Interviewer: The target is a DUF600 domain-containing protein from Bacteroidota, with this sequence: MTIDEIYLSIAKNITDVIKEDWQSAVLRLEVLDGMVSNTGVYYQEKGLERQLDVEEFDFQLTFDIMELHHITTEGNGDKWNRAVYTLSSDGKFNMEFIWDQDLQDEVERLAKE

The starting binder is a 124-residue nanobody: EVQLVESGGGVVQPGRSLRLSCAASGFRLRGHVVHWVRQAPGKGLEWIGYIALRGSTLYNPSLKSLVTISRDDSTNTLYLQMNSLRAEDTAIYYCAKPSGRFSYGPRVDELDYWGKGTLVTVSS

Where do they meet?

Designer: All structures and binding effects here are computed and still need experimental confirmation. Numbering is sequential along each chain, without an antibody scheme.

The binder's CDR2 loop lies against target Asp33, Gly34 and Met35. Its framework and CDR3 meet the helical target surface from Phe59 to His70. All three CDRs reach the target's acidic end, from Val107 to Glu113. Each variant is compared with the parent sequence, meaning the best design so far.

Interviewer: How does R28Y/R30Y/G31I/Y50G look for binding?

Designer: Poor; predicted binding deteriorates. In CDR1, Arg28 and Arg30 hydrogen-bond to the backbone of target Glu113, and Arg30 adds a salt bridge. Binder Gly31 grazes target Ala111, while Tyr50 in CDR2 packs against target Gly34 and bonds to its backbone. The variant has no reliable pose, so its contacts are unknown, but losing the charges and the Tyr50 side chain could both matter.

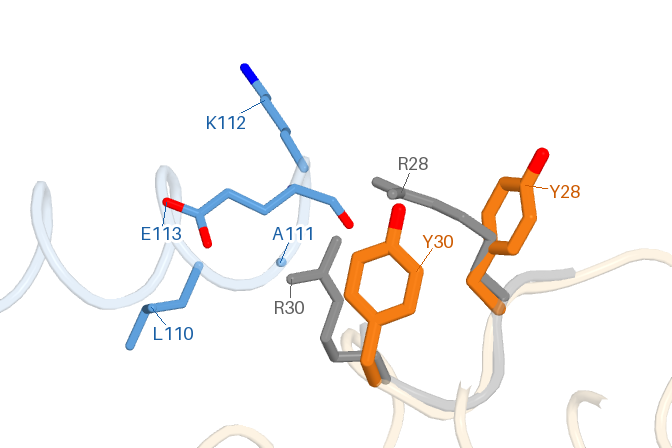
R30Y and R28Y are overlaid on the parent pose near target Leu110 to Glu113, with old side chains gray, new ones orange and target residues blue. In every panel, a dashed line is a polar contact in that particular model; only those that persist from model to model count as bonds in the text.

Interviewer: How does R54K/F102N/R107N/E110N fare against the target?

Designer: It fares worse in the prediction. Binder Arg54 and Arg107 form salt bridges with target Glu30 and Glu67, respectively. In CDR3, Phe102 rests on target Asp33 and Val107, and Glu110 skims target His70. The new placement is uncertain, though asparagine is probably a weak replacement for either an aromatic ring or a long, charged side chain.

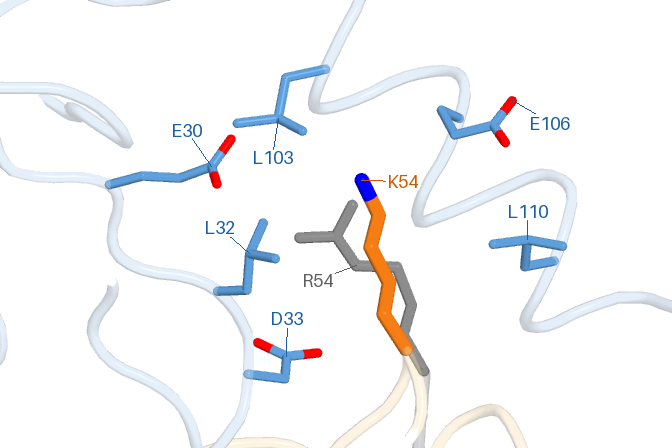
R54K is shown with target Glu30, Leu32, Asp33 and Leu110.

Interviewer: Does Y50F/R54M/T57N/E110Q compromise binding?

Designer: Yes, it is predicted to, and no clear pose emerges. Phenylalanine lacks the hydroxyl that binder Tyr50 can offer target Gly34, and methionine cannot replace the Arg54 salt bridge to target Glu30. Binder Thr57 and Glu110 make only marginal contact, but no single substitution can be blamed.

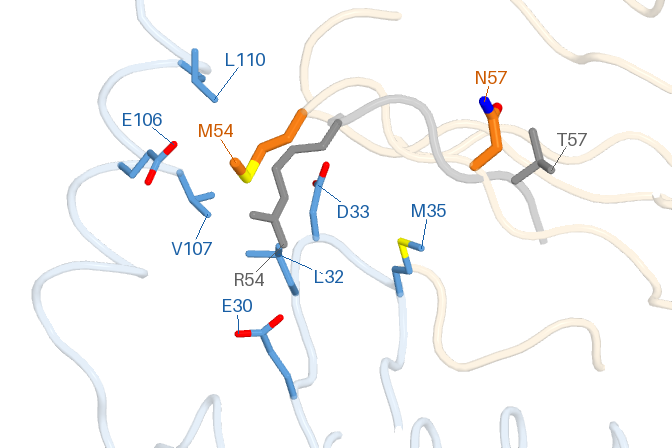
R54M and T57N are shown with target Glu30, Leu32, Asp33 and Met35.

Interviewer: Does Y104I weaken or strengthen the binder's grip?

Designer: It weakens the predicted grip. Tyr104 in CDR3 leans on target His69, and the isoleucine variant cannot be placed reliably. A shorter, branched side chain may lack the reach and flat face of an aromatic ring.

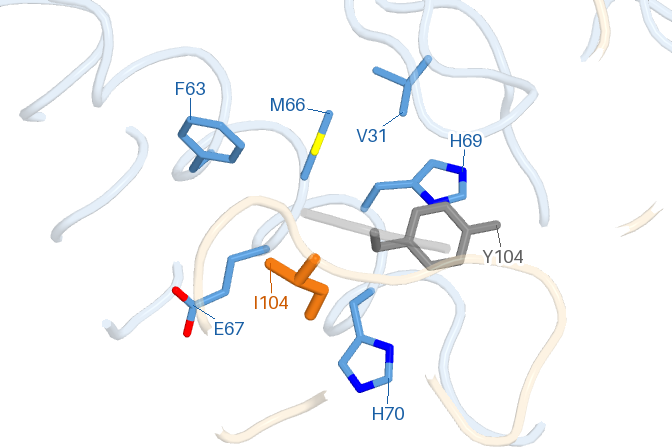
Y104I is shown with target Val31, Met66 and His69.

Interviewer: How does R54K look alone?

Designer: Poor; computed binding falls. Besides pairing with target Glu30, this CDR2 arginine lies against target Leu32 and Leu110, and its backbone bonds to target Asp33. Lysine keeps the charge yet yields no dependable pose, suggesting that arginine's length or broad guanidinium group matters too.

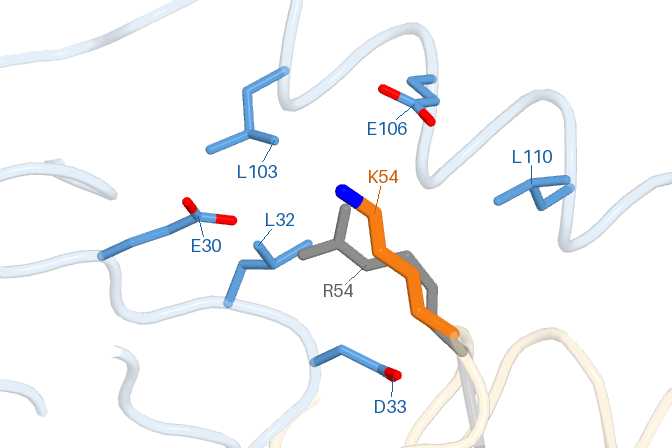
R54K appears beside target Glu30, Leu32, Asp33 and Leu110.

Interviewer: How does E110G fare compared with the parent sequence?

Designer: It is predicted to fare worse, with an unresolved pose. Binder Glu110 only brushes target His70, so the contacts don't explain this. Glycine might make CDR3 too flexible.

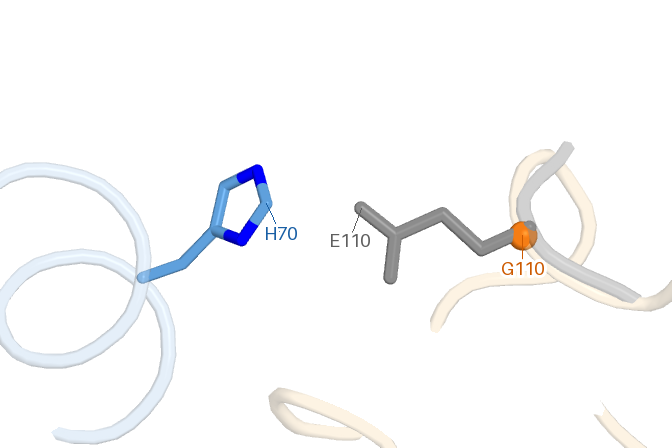
E110G is overlaid on the parent pose beside target His70.

Interviewer: Does L53K compromise binding?

Designer: Yes, modelled binding suffers. Leu53 in CDR2 nestles against target Val107, Leu110, Ala111 and Asp33, bonding to the last through its backbone. Lysine's position is uncertain, but burying a charge against this largely nonpolar patch is probably costly.

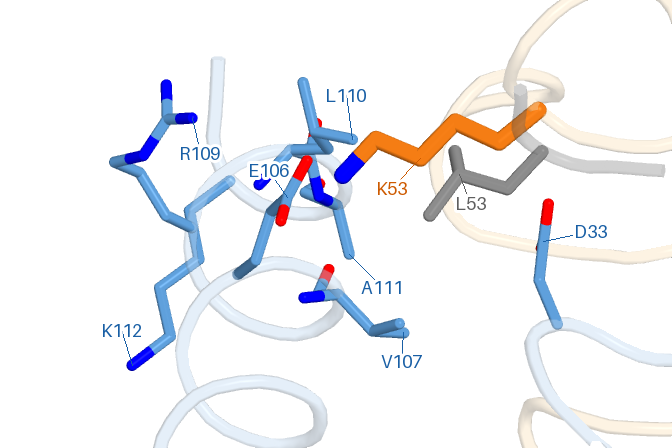
L53K is overlaid on the parent pose near target Asp33, Val107, Leu110 and Ala111.

Interviewer: Does R28S/L53V/R54Y/S103V loosen or tighten the grip?

Designer: It is expected to loosen it, and no convincing pose remains. Valine shortens the side chain facing that nonpolar patch, and tyrosine removes the charge paired with target Glu30. Binder Arg28's bond to target Glu113 is also at risk, while Ser103 in CDR3 only grazes target Gly34. These effects cannot be separated.

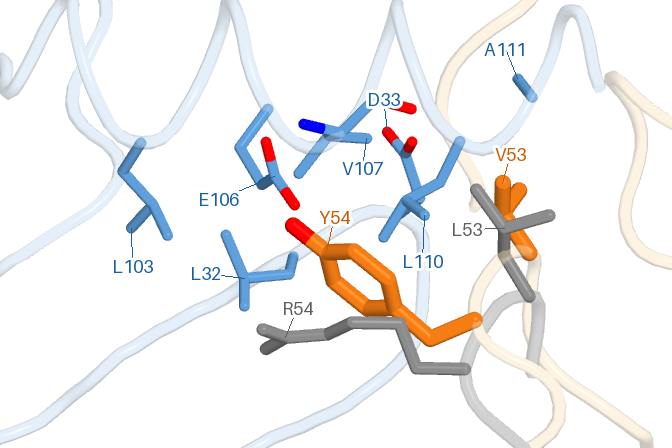
R54Y and L53V are shown with target Leu32, Asp33, Val107 and Leu110.

Interviewer: How does R30L look for binding?

Designer: Unfavorable; predicted binding declines. Binder Arg30 holds target Glu113 through packing, a hydrogen bond and a salt bridge. The variant's pose is unclear, but a leucine side chain can supply neither polar interaction, which plausibly explains the loss.

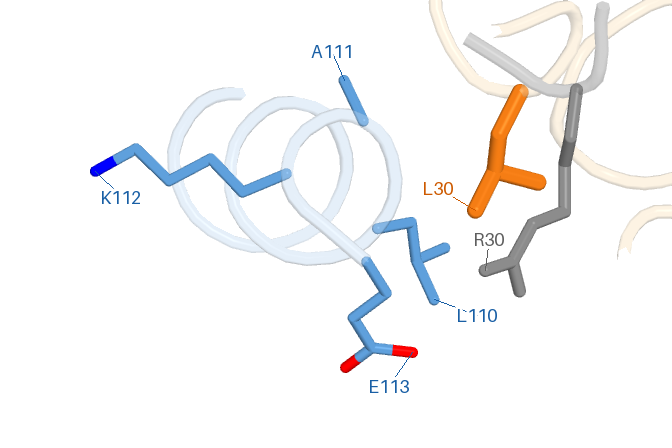
R30L is shown with target Leu110, Ala111, Lys112 and Glu113.

Interviewer: How does Y104N fare?

Designer: Worse, by the prediction, and without a trustworthy pose. Asparagine can form hydrogen bonds but has no ring to set against target His69. Together with Y104I, this suggests that the position benefits from a large aromatic surface.

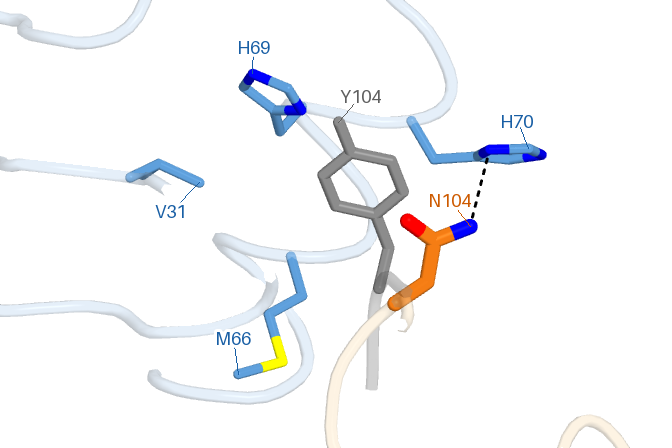
Y104N is shown with target Val31, Met66, His69 and His70.

Interviewer: Does S56K/P98G/S103N/E110S compromise binding?

Designer: Yes, computed binding drops, and the new contacts are unknown. Ser56 in CDR2 sits against target Met35, where lysine may be too large. In CDR3, Pro98 has no steady target contact, though glycine could loosen the loop, and Ser103 and Glu110 are peripheral.

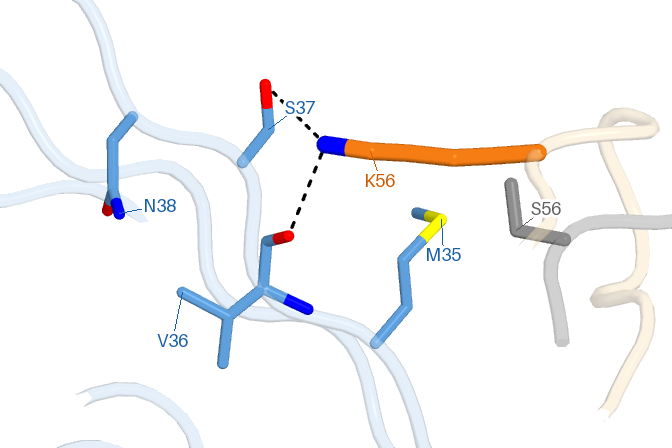
S56K is shown with target Met35, Val36, Ser37 and Asn38.

Interviewer: Does S56T/F102L/V108I/E110R weaken or strengthen the grip?

Designer: It weakens the modelled grip and leaves the pose in doubt. Threonine adds a branch beside target Met35, and leucine removes the ring resting on target Asp33 and Val107. Binder Val108 has no stable contact, and E110R reverses a charge near target His70. Any of these might contribute.

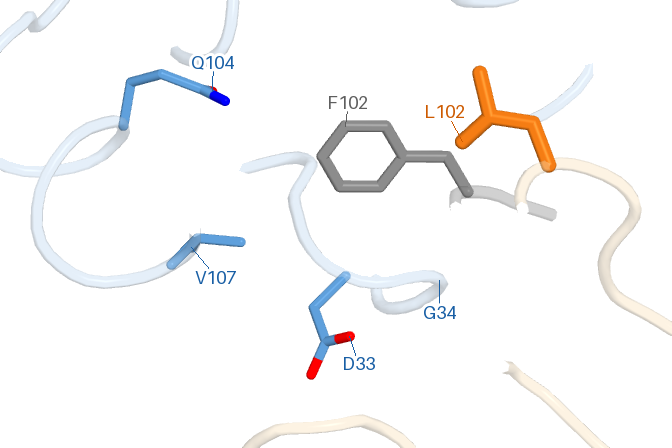
F102L is shown with target Asp33, Gly34, Gln104 and Val107.

Interviewer: How does R30K/L53Y/L58I/R101N look?

Designer: Poor; predicted binding deteriorates, with no settled pose. Asparagine cannot keep binder Arg101's salt bridge to target Glu108, and tyrosine may crowd the patch around target Ala111. The subtler substitutions could also count: binder Leu58 fits against target Met35, Thr62, Phe63 and Met66, and lysine may engage target Glu113 differently.

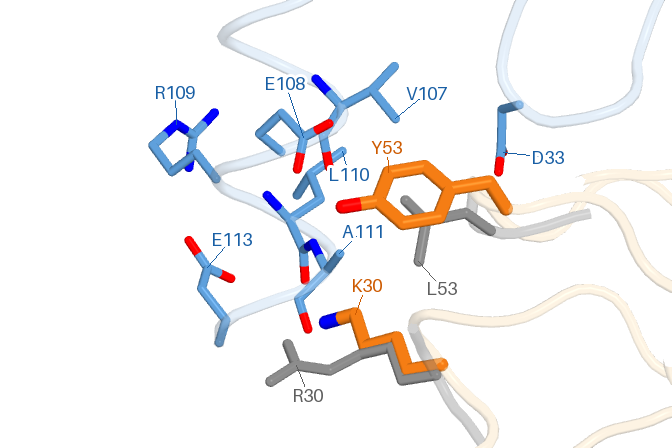
L53Y and R30K are overlaid on the parent pose near target Asp33, Val107, Ala111 and Glu113.

Interviewer: How does R30V/Y50M/R54H/S56L fare?

Designer: It fares worse in the model and cannot be positioned with confidence. It gives up the arginines paired with target Glu113 and Glu30, removes the tyrosine on target Gly34, and adds bulk beside target Met35. The new nonpolar side chains apparently don't compensate.

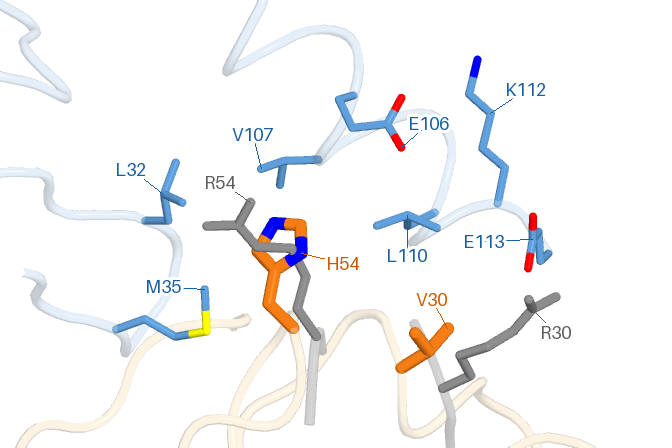
R54H and R30V are shown with target Leu32, Met35, Leu110 and Glu113.

Interviewer: Does R28V/R30Y/G31H/Y59D compromise binding?

Designer: Yes, that is the prediction, and the bound arrangement is uncertain. The CDR1 arginines that hold target Glu113 are gone, and histidine adds bulk near target Ala111. Tyr59 in CDR2 hardly reaches target Phe63, though aspartate may be unwelcome near that ring. The starting design remains the parent sequence.

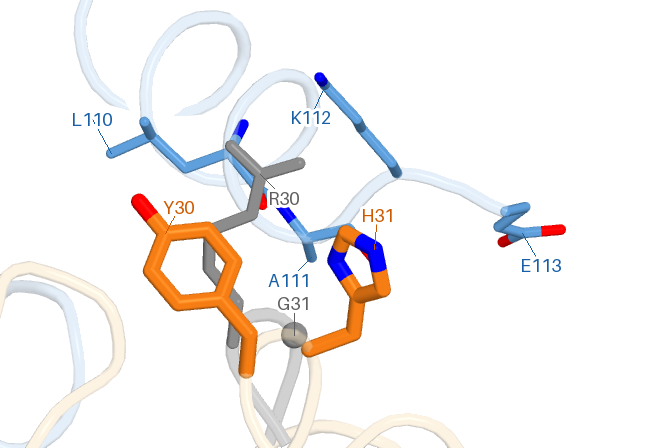
R30Y and G31H are shown with target Leu110 to Glu113.

Interviewer: Does V33I weaken or strengthen the grip?

Designer: It strengthens the predicted grip, and V33I is carried into the parent sequence. This CDR1 residue only brushes target Asp33 before and after, while binder Arg30 loses its packing and salt bridge with target Glu113. The contacts therefore don't explain the gain. The extra carbon might help support the neighboring binder loops.

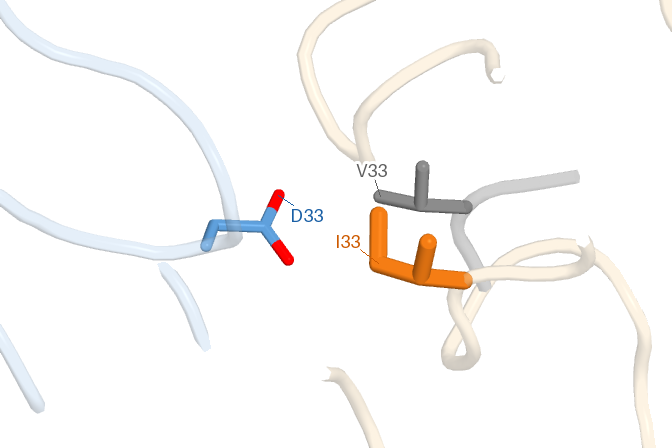
V33I is shown with target Asp33.

Interviewer: How does L53I/G100D/Y104W/E110R look for binding?

Designer: Very promising: predicted binding improves greatly, and all four substitutions join the parent sequence.

In the V33I parent, binder Leu53 packs against target Asp33, Val107 and Ala111. Ile53 instead meets target Leu110 and Ala111, keeping its backbone bond to Asp33. Binder Tyr104 in that parent lies on target Val31, Leu32, Gly34 and Met66 and bonds to the Asp33 backbone. Trp104 gives up that bond and Met66, but covers target Val31 through Gly34 as well as His69.

Binder Arg110 forms a salt bridge with target Glu67 and rests on His70, which glutamate only skims. Binder Asp100 just reaches the same histidine, where glycine has no steady contact. Elsewhere, binder Arg54 gains packing with target Asp33 and Leu110, Arg101 regains its bridge to target Glu108, and Phe102 loses its packing with target Asp33.

A broader ring and better charge pairing are plausible reasons, but neither is isolated. E110R also appears in an earlier losing variant, so it doesn't guarantee a gain.

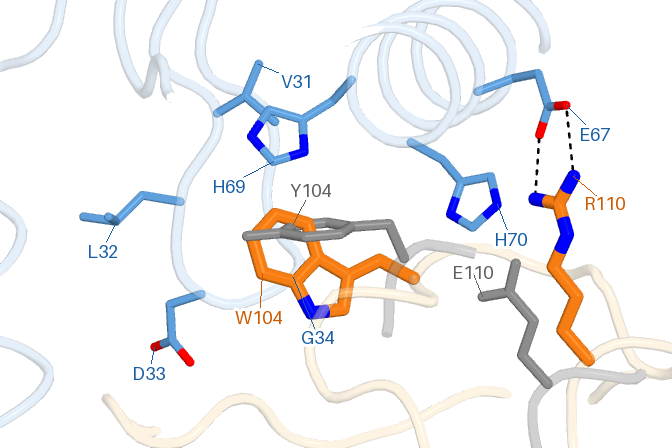
Y104W and E110R are shown with target Val31 to Gly34, Glu67, His69 and His70.

Interviewer: How does I53F fare against that parent sequence?

Designer: It is predicted to fare far worse, so isoleucine stays. Binder Ile53 fits against target Leu110 and Ala111 while its backbone bonds to target Asp33. Phenylalanine gives no credible pose. Since both are hydrophobic, shape is the likely problem: the ring may push CDR2 away from the target loop.

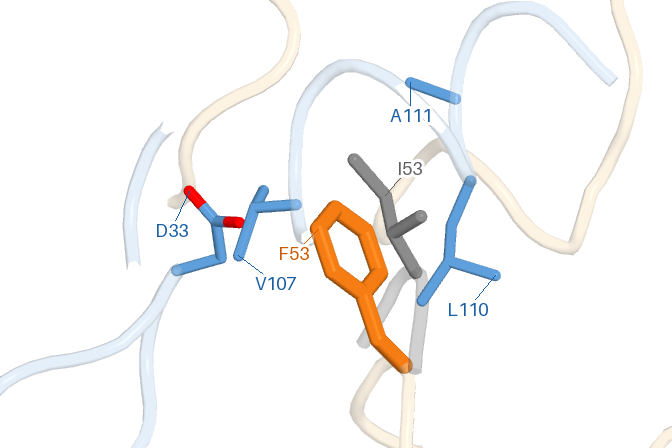
I53F is shown with target Asp33, Val107, Leu110 and Ala111.

Interviewer: Which design is best overall?

Designer: The one carrying V33I/L53I/G100D/Y104W/E110R, which has a confidently modelled interface and far better predicted binding than the start: EVQLVESGGGVVQPGRSLRLSCAASGFRLRGHIVHWVRQAPGKGLEWIGYIAIRGSTLYNPSLKSLVTISRDDSTNTLYLQMNSLRAEDTAIYYCAKPSDRFSWGPRVDRLDYWGKGTLVTVSS

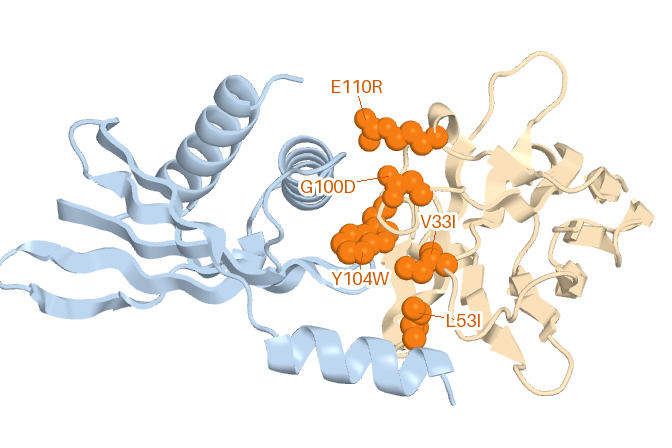
The final complex shows the target in pale blue and the binder in pale orange, with side chains that differ from the start as orange spheres.

Interviewer: What does this target want from a binder?

Designer: The predictions favor a close fit around target Asp33 and Gly34. Binder Tyr50 supplies a ring and a hydrogen bond, positions 53 and 54 supply backbone bonds, and small Ala52 and Ser56 sit against target Met35. Binder position 53 appears to suit isoleucine or leucine, and position 104 a large aromatic, with tryptophan in the best combination. Binder Trp47, Leu58, Pro61 and Pro106 cover the nonpolar surface around target Phe63, though none is varied alone.

They also favor arginines facing the target's acidic residues. In the final model, binder Arg28 and Arg30 engage target Glu113, Arg54 pairs with target Asp33 instead of Glu30, Arg101 meets target Glu108, and Arg107 and Arg110 share target Glu67. Isoleucine is preferred to valine at binder position 33 despite little direct contact.

In the binder, the predictions argue against lysine or phenylalanine at 53, smaller nonaromatic residues at 104, leucine at 30 and glycine at 110. Even lysine for Arg54 is disfavored, so keeping the charge alone seems insufficient there.